Antibody Fv design against a Parcubacteria DUF6922 protein

The starting design is an antibody Fv that sits against a largely helical surface of a DUF6922 domain-containing protein from the Parcubacteria group. All structures and binding outcomes here are computed, and none has been checked by experiment.

Target: MQKLPQIFKSILWAHDFDKCDPEKMKKTIIIQALSYGTLDHWNWIRSFYGDAEITNILSSVPMTEIRSKTRALIETIFNFNDWNYAPRGSK

Starting design: VH: DVQLQESGPSLVKPSQTLSLTCSVTGDSVGNSMQSWIRKFPGNRLEYMGYVLYNGNAHYNPSLKSRISITRDTSKNQYYLDLNSVTTEDTATYYCANDLMRYWGQGTLVTVSA VL: DIVLTQSPATLSVTPGNSVSLSCRASQSVYFNLHWYQQKSHESPRLLIKFANYLESGIPSRFSGSGSGTDFTLSINSVETEDFGMYFCQQGIGLHLTFGGGTKLEIK

Predicted complex (target, then binder):
């Protein structure tokens, strides 16, 4: 079973890194990588989870879960522009 | 337990639209990525496309001009429309859920004049 | 598109023997390679995900290995219920593709 690379320790600050399971924590890992990660984090989640699964996760969370500064890049790389606008603020 | 079942016509004439329904029980349709796959005579599988959690769809480029995948979360159903069919579209059609962990039984659709 | 080439196309085996099925990708899919079984008159069934992660409920005689472009599905001590088609599938990009399949049949 593949272990989460050590570079993820710095962006999973709210978790015990040694207990992070890439399969069980897929959503958290993807969201943290896309909001706070480097291109190395982005490359890893793409190579492990694949673009379809990443876009599925993106479609399931409020847009505010992703830091605004990375949204334009996400739209370009993943061809994703249908953000879930959180009902609490916009719907 | 998640269960999926395809329904629709078993025979479609060339140039018509093939329309299939996938009914899902045991899970909410809006919580999973939904896929359509077909198996041609000779055991070749083709991934046709998927619809995301938010309802947006992605299609196999070879089918992009003819295919539509949609859903109705209130009915717990997903839909496939394939326009302008030919005999080469004869296949068993499957719906699948949760990155193809759950599959329907499949429905054979024959395209014949 | 990423082409997945499965070999052999047909594999004949006596129950009780072990086999290995090959899947080769035209470019790296890293670990994003999954294996499915389809028996006669049944729907495909997920066996292995992410190259080597056994799906819940699948017998431990099934195992997967490999990364990048070369992948193997192994069946230790084949049982009569294992005969059928085996497909690999990659999902690294937005376009998911299947291999051409290997037919496992009784010798």
């Amino acid at each position: 079973m593949q272990k989460l690379p050590q570079i993820f320790k710095s962006i999973l600050w709210a978790h015990d890194f040694d207990k992070c399971d890439p399969e069980k924590m897929k959503k958290t890992i993807i969201i943290q990588a896309l909001s706070y990660g480097t291109l190395d984090h982005w490359n890893w989640i793409r190579s492990f989870y694949g673009d379809a699964e990443i876009t599925n996760i993106l479609s399931s969370v409020p847009m505010t879960e992703i830091r605004s500064k990375t949204r334009a890049l996400i739209e370009t790389i993943f061809n994703f522009n249908d953000w879930n606008y959180a009902p609490r603020g916009s719907k | 337990d998640v269960q999926l079942q395809e329904s629709g016509p078993s025979l479609v004439k060339p140039s018509q639209t093939l329309s299939l329904t996938c009914s899902v029980t045991g899970d909410s349709v809006g919580n999973s990525m939904q896929s359509w796959i077909r198996k041609f005579p000779g055991n070749r599988l083709e991934y046709m496309g998927y619809v995301l959690y938010n309802g947006n769809a992605h299609y196999n480029p070879s089918l992009k001009s003819r295919i539509s995948i949609t859903r109705d979360t209130s009915k717990n159903q997903y839909y496939l429309d394939l326009n302008s069919v030919t005999t080469e579209d004869t296949a068993t059609y499957y719906c699948a859920n949760d990155l193809m962990r759950y599959w329907g039984q499949g429905t054979l659709v024959t395209v014949s004049a | 598109d990423i082409v997945l080439t499965q070999s052999p196309a047909t594999l004949s085996v006596t129950p009780g023997n072990s086999v290995s099925l090959s899947c080769r990708a035209s470019q790296s899919v890293y670990f994003n390679l999954h294996w499915y079984q389809q028996k006669s008159h049944e729907s495909p069934r997920l066996l292995i995900k992410f190259a080597n992660y056994l799906e819940s409920g699948i017998p431990s005689r099934f195992s997967g290995s490999g990364s990048g472009t070369d992948f193997t599905l192994s069946i230790n001590s084949v049982e009569t219920e294992d005969f059928g088609m085996y497909f690999c599938q990659q999902g690294i990009g937005l376009h998911l593709t299947f291999g051409g399949g290997t037919k496992l049949e009784i010798k």

Residues are numbered sequentially along each chain, and binder residues are marked VH or VL. VH, mainly through CDR-H2, covers target Ala52 to Ser60 and reaches target Asp82. VL meets target Ser47 to Asp51, along with Met1, Gln2 and Glu23. Each step changes the parent, meaning the best design so far.

Step 1 is VH p.Met33Asn / VL p.Tyr30Leu. VH Met33 in CDR-H1 rests on target Asn56, and VL Tyr30 in CDR-L1 on target Ser47. My guess from the prediction is that the pair greatly weakens binding. The variant has no reliable placement on the target. Both side chains shrink and may leave gaps, but their effects cannot be separated.

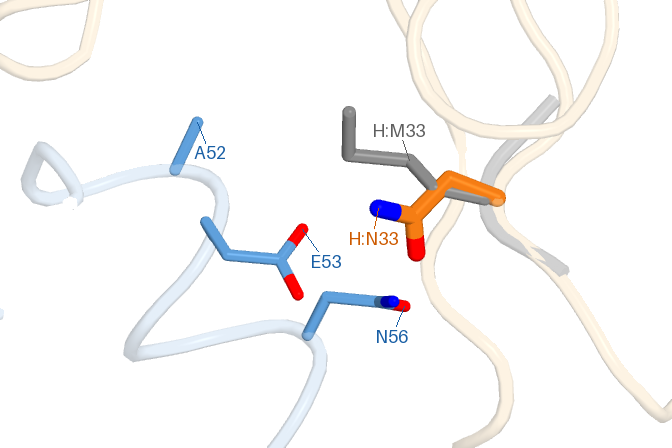
VH p.Met33Asn laid onto the parent's pose, with the old side chain gray, the new one orange and target Ala52, Glu53 and Asn56 blue. Here and below, any dashes link polar atoms that lie close in one sampled model; the discussion ignores those that don't recur across predictions.

Step 2 is VH p.Leu52Met / VL p.Leu94Ala. VH Leu52 in CDR-H2 lies against target Asn56 and Ser59, and VL Leu94 in CDR-L3 against target Asp51. This is likely a large setback. No dependable pose emerges. Methionine is more flexible than leucine and alanine much shorter, so either could loosen the fit.

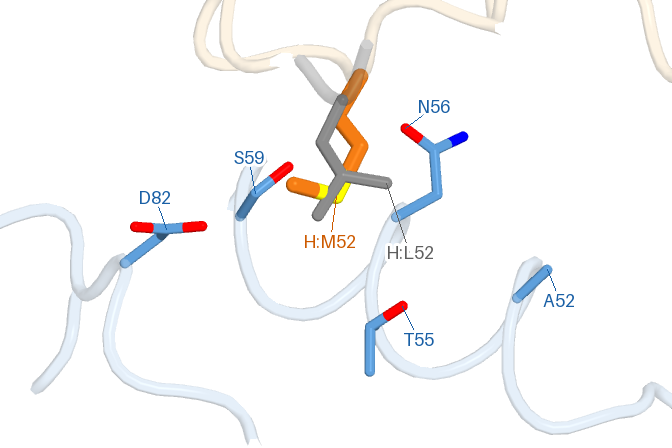
VH p.Leu52Met near target Asn56 and Ser59.

Step 3 is VL p.Ile92Asp. This CDR-L3 isoleucine contacts target Ser47 and forms a backbone-to-backbone hydrogen bond with target Asp51. Predicted affinity falls far below the parent's, and the docking becomes uncertain. A negative charge probably suits neither a site that held a hydrophobic group nor the nearby target Asp51.

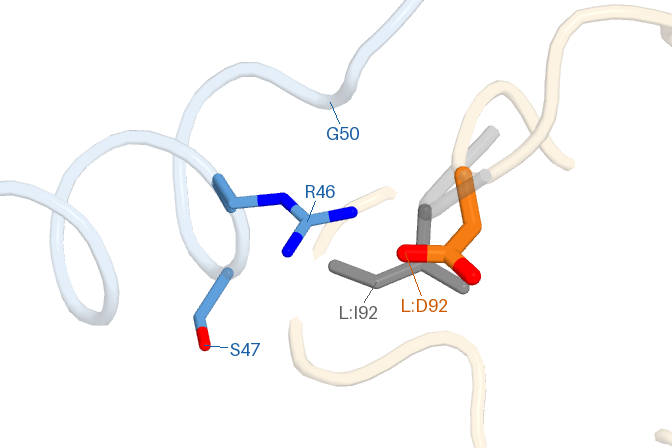
VL p.Ile92Asp beside target Arg46, Ser47 and Gly50.

Step 4 is VH p.Leu52His, at the leucine lying on target Asn56 and Ser59. When it is introduced, modelled binding is weakened. The pose is again unresolved. A flat, polar ring may fit this helix face less well than branched leucine.

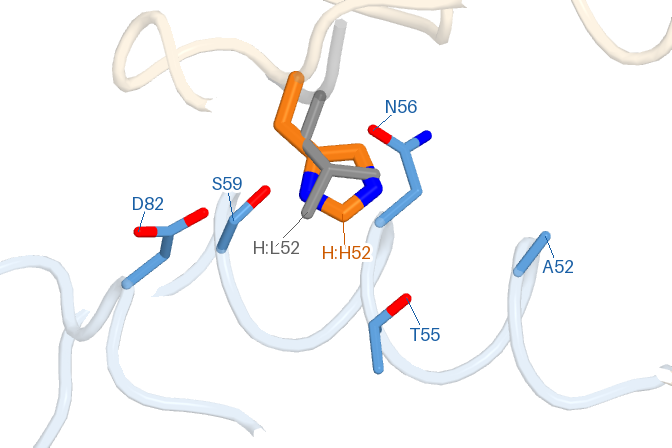
VH p.Leu52His with target Thr55, Asn56 and Ser59.

Step 5 is VH p.Asn56Thr / VL p.Gly93Asn. VH Asn56 in CDR-H2 hydrogen-bonds to target Asp82, while VL Gly93 in CDR-L3 only grazes target Asp51 and Ala52. I expect binding to be about unchanged. The Fv adopts a different pose, in which VH Thr56 has no consistent partner. VL Asn93 makes a backbone-to-backbone hydrogen bond with target Ile77 and leans on target Phe78 and Asn79. New contacts may offset lost ones, and the starting design remains the parent.

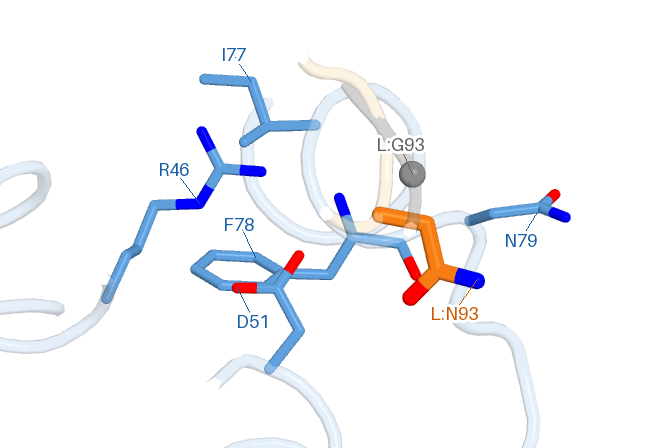
VL p.Gly93Asn, with the old binder laid onto the new pose, near target Ile77, Phe78 and Asn79.

Step 6 is VL p.Tyr53Thr. This CDR-L2 tyrosine lies against target Met1 and Glu23. The change is likely an improvement, and it is carried forward. Threonine only brushes target Met1, Gln2 and Glu23, and VH Leu99 in CDR-H3 loses its contact with target Glu53. The contacts do not explain the gain, though a smaller residue may leave more room for the target's N-terminus.

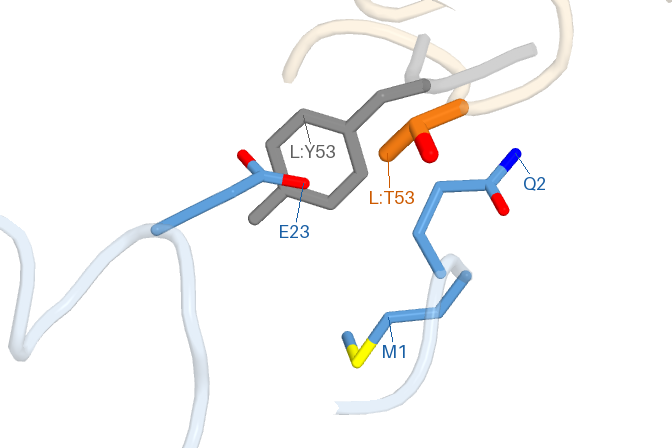
VL p.Tyr53Thr facing target Met1, Gln2 and Glu23.

Step 7 is VL p.Tyr30Lys, replacing the ring that rests on target Ser47. Computed affinity decreases relative to the parent. Lysine still reaches that serine, so the contact alone seems insufficient. A broad, rigid ring may cover the spot better than a flexible, charged chain.

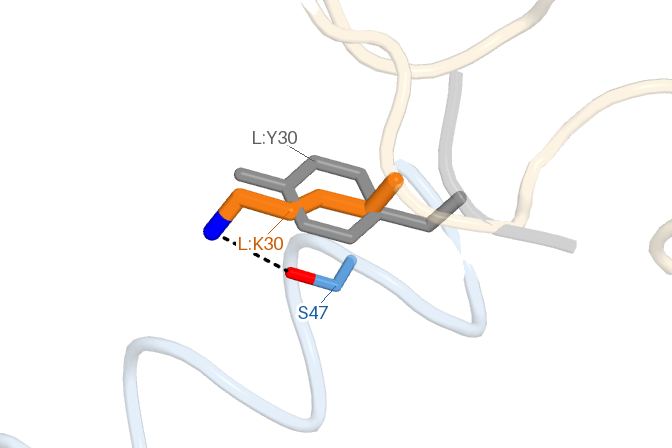
VL p.Tyr30Lys next to target Ser47.

Step 8 is VH p.Asn56Tyr / VL p.Leu94Gly. The old residues hydrogen-bond to target Asp82 and lean on target Asp51, respectively. With both introduced, predicted binding is greatly weakened. The complex has no trustworthy arrangement. As in step 2, VL Leu94 is cut back, which suggests that its bulk matters, although the tyrosine could also be responsible.

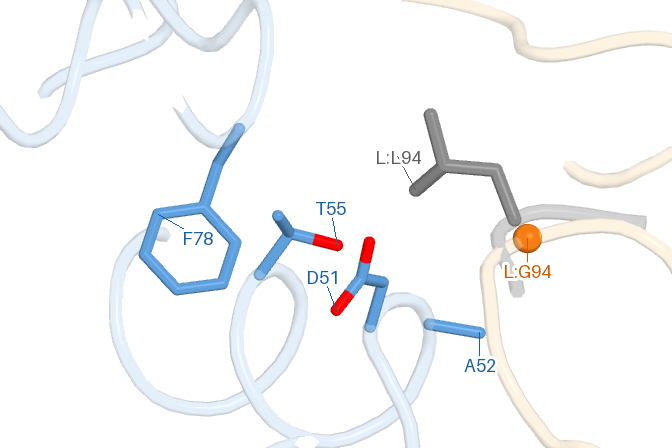
VL p.Leu94Gly near target Asp51, Ala52, Thr55 and Phe78.

Step 9 is VL p.Ile92Trp, at the isoleucine that touches target Ser47 and bonds through its backbone to target Asp51. My prediction is that it sharply weakens binding. The Fv finds no settled position. Tryptophan is also hydrophobic, but is probably too large for the space.

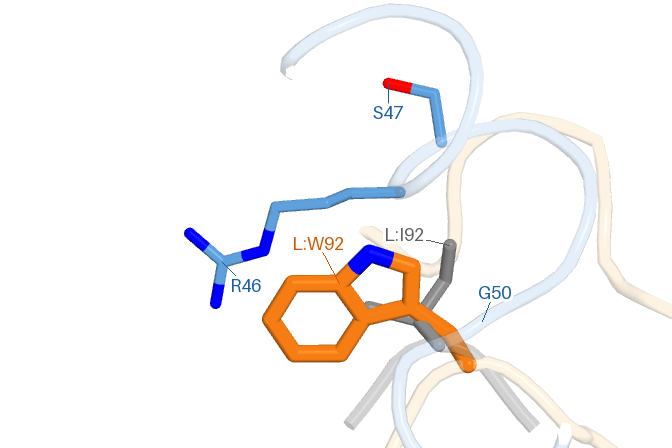
VL p.Ile92Trp among target Arg46, Ser47 and Gly50.

Step 10 is VH p.Tyr53Gly / VL p.Tyr30Asn. VH Tyr53 in CDR-H2 makes backbone hydrogen bonds to target Asn56 and Ser59 and lies on target Ser59 and Ser60, while VL Tyr30 covers target Ser47. The pair is likely a setback. Glycine loses those bonds and only skims target Ser59, perhaps because the loop becomes more flexible. VL Asn30 keeps the contact with target Ser47 and adds a hydrogen bond to it. VH Met33 and Leu99 also gain contacts, with target Ala52 and Glu53 respectively. These additions apparently do not make up for the combined losses.

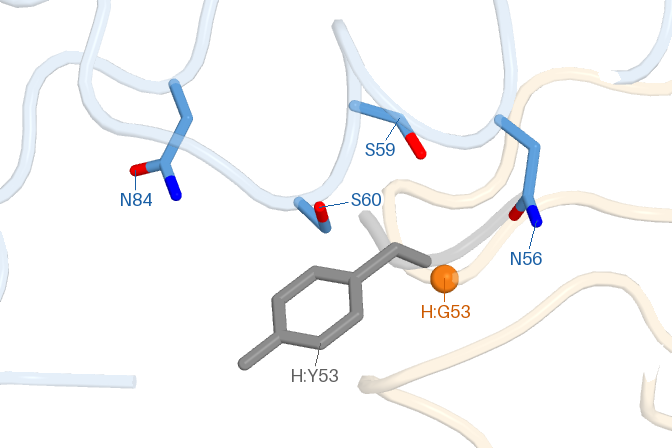
VH p.Tyr53Gly opposite target Asn56, Ser59 and Ser60.

Step 11 is VL p.Ile92Gly, removing the side chain on target Ser47 while leaving the backbone that pairs with target Asp51. Predicted affinity is greatly decreased relative to the parent. The backbone bond survives, but the serine contact disappears, as does the one between VL Phe31 and target Gln2. Together with aspartate and tryptophan, this points to a need for a medium-sized hydrophobic side chain.

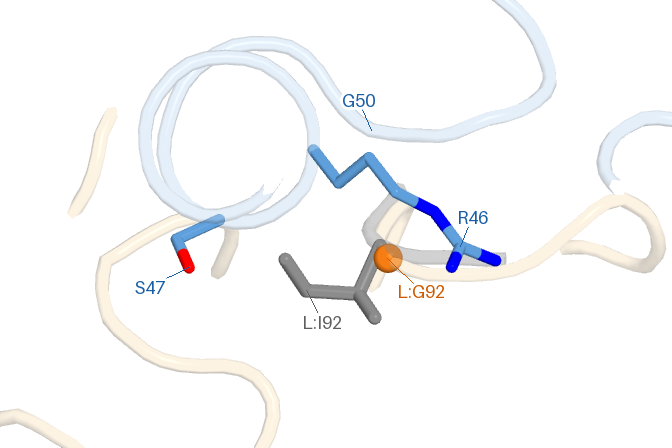
VL p.Ile92Gly alongside target Arg46, Ser47 and Gly50.

Step 12 is VH p.Tyr53Ile / VL p.Phe31Gln. VH Tyr53 bonds through its backbone to target Asn56 and Ser59 and covers target Ser59 and Ser60, while VL Phe31 in CDR-L1 touches target Gln2. When the pair is introduced, modelled binding is improved, and both changes join the parent. Isoleucine keeps both backbone bonds and nestles against target Asn56 and Ser60. Glutamine has only a glancing contact with target Ser47. A branched side chain may steady CDR-H2 as glycine could not, but neither change is tested alone.

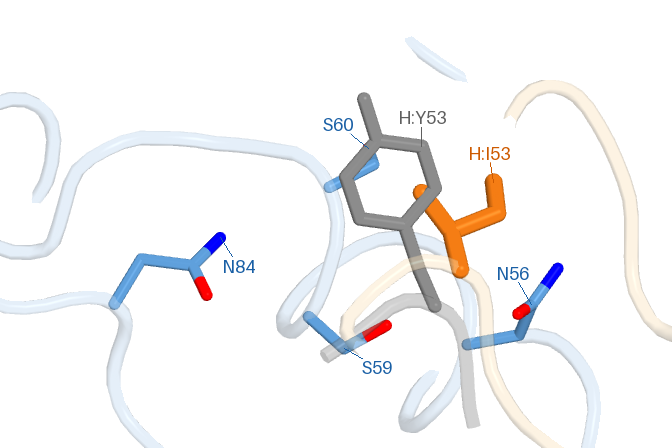
VH p.Tyr53Ile against target Asn56, Ser59 and Ser60.

Step 13 is VH p.Leu99Ile / VL p.Phe50Thr. In this parent, VH Leu99 touches target Glu53, and VL Phe50 in CDR-L2 spans target Glu23 and Phe48. My guess is that the pair weakens binding substantially, going by the model. Isoleucine retains its contact, while threonine reaches only target Phe48. Losing the aromatic ring is the more obvious explanation, though the VH change may contribute.

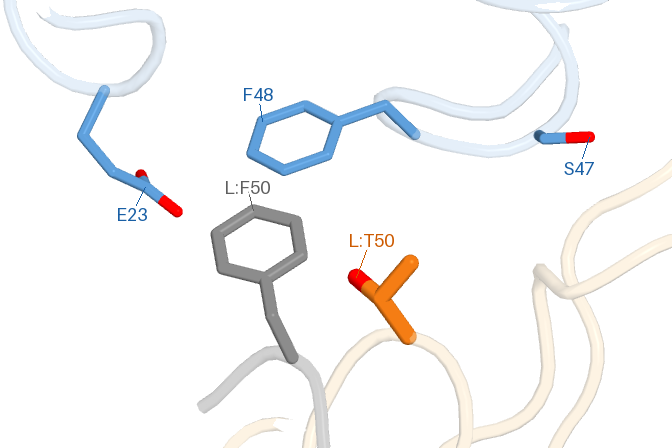
VL p.Phe50Thr by target Glu23, Ser47 and Phe48.

Step 14 is VL p.Asn32Ser. This CDR-L1 asparagine hydrogen-bonds to the backbone of target Phe48 and Tyr49. The change is likely a major setback. Serine loses both bonds and makes only faint contact with target Ser47, Phe48 and Tyr49. It is polar too, but seems too short to replace the amide.

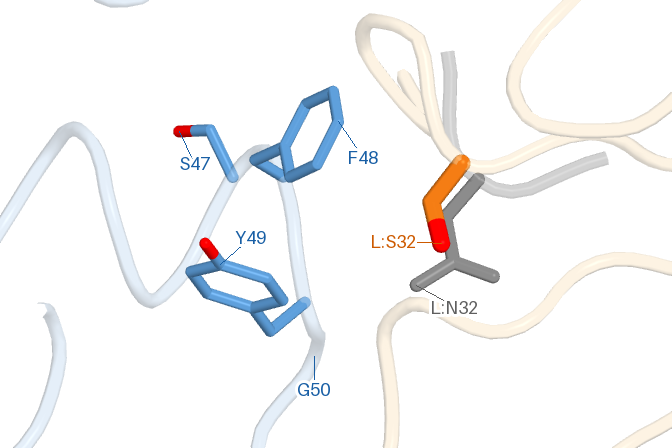
VL p.Asn32Ser near target Ser47, Phe48, Tyr49 and Gly50.

Step 15 is VH p.Asn56His, at the residue that touches and hydrogen-bonds to target Asp82. Computed affinity roughly matches the parent's. Histidine preserves both interactions, plausibly because its ring can donate a hydrogen bond much as the amide does. The parent keeps asparagine.

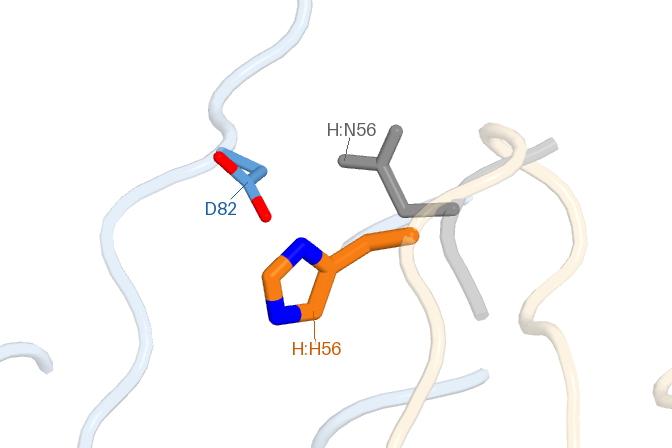
VH p.Asn56His beside target Asp82.

The best design overall is the one from step 12, carrying VH p.Tyr53Ile / VL p.Phe31Gln / VL p.Tyr53Thr. It is predicted to bind far better than the start, with moderate confidence in the interface. In its model, VL Thr53 rests on target Met1 and hydrogen-bonds to target Gln2.

Final design: VH: DVQLQESGPSLVKPSQTLSLTCSVTGDSVGNSMQSWIRKFPGNRLEYMGYVLINGNAHYNPSLKSRISITRDTSKNQYYLDLNSVTTEDTATYYCANDLMRYWGQGTLVTVSA VL: DIVLTQSPATLSVTPGNSVSLSCRASQSVYQNLHWYQQKSHESPRLLIKFANTLESGIPSRFSGSGSGTDFTLSINSVETEDFGMYFCQQGIGLHLTFGGGTKLEIK

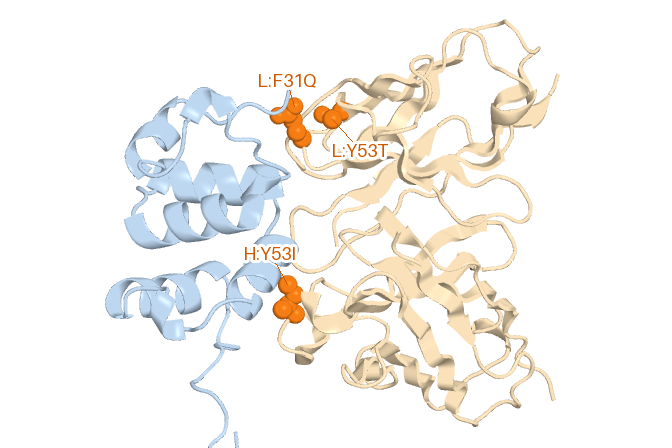
The whole final complex, with the target pale blue, the binder pale orange and the side chains that differ from the start shown as orange spheres.

Around target Ser47 to Asp51, the predictions favor an amide at VL 32 to reach the target backbone, isoleucine at VL 92 and tyrosine at VL 30. They disfavor serine at VL 32, lysine at VL 30, and aspartate, tryptophan or glycine at VL 92. Near the target's N-terminus they prefer a small polar threonine to tyrosine at VL 53. Along target Asn56 to Ser60, they favor leucine over histidine at VH 52, and isoleucine at VH 53 with its backbone bonds intact, the latter supported only together with VL Gln31. Facing target Asp82, asparagine and histidine serve about equally as donors at VH 56. Paired changes tentatively support keeping VH Met33, VH Leu99, VL Phe50 and VL Leu94. The bonds from VH Asn54 to target Ser59 and Asp82, and the salt bridge from VL Lys49 to target Glu23, are present in both the starting and final models but remain untested.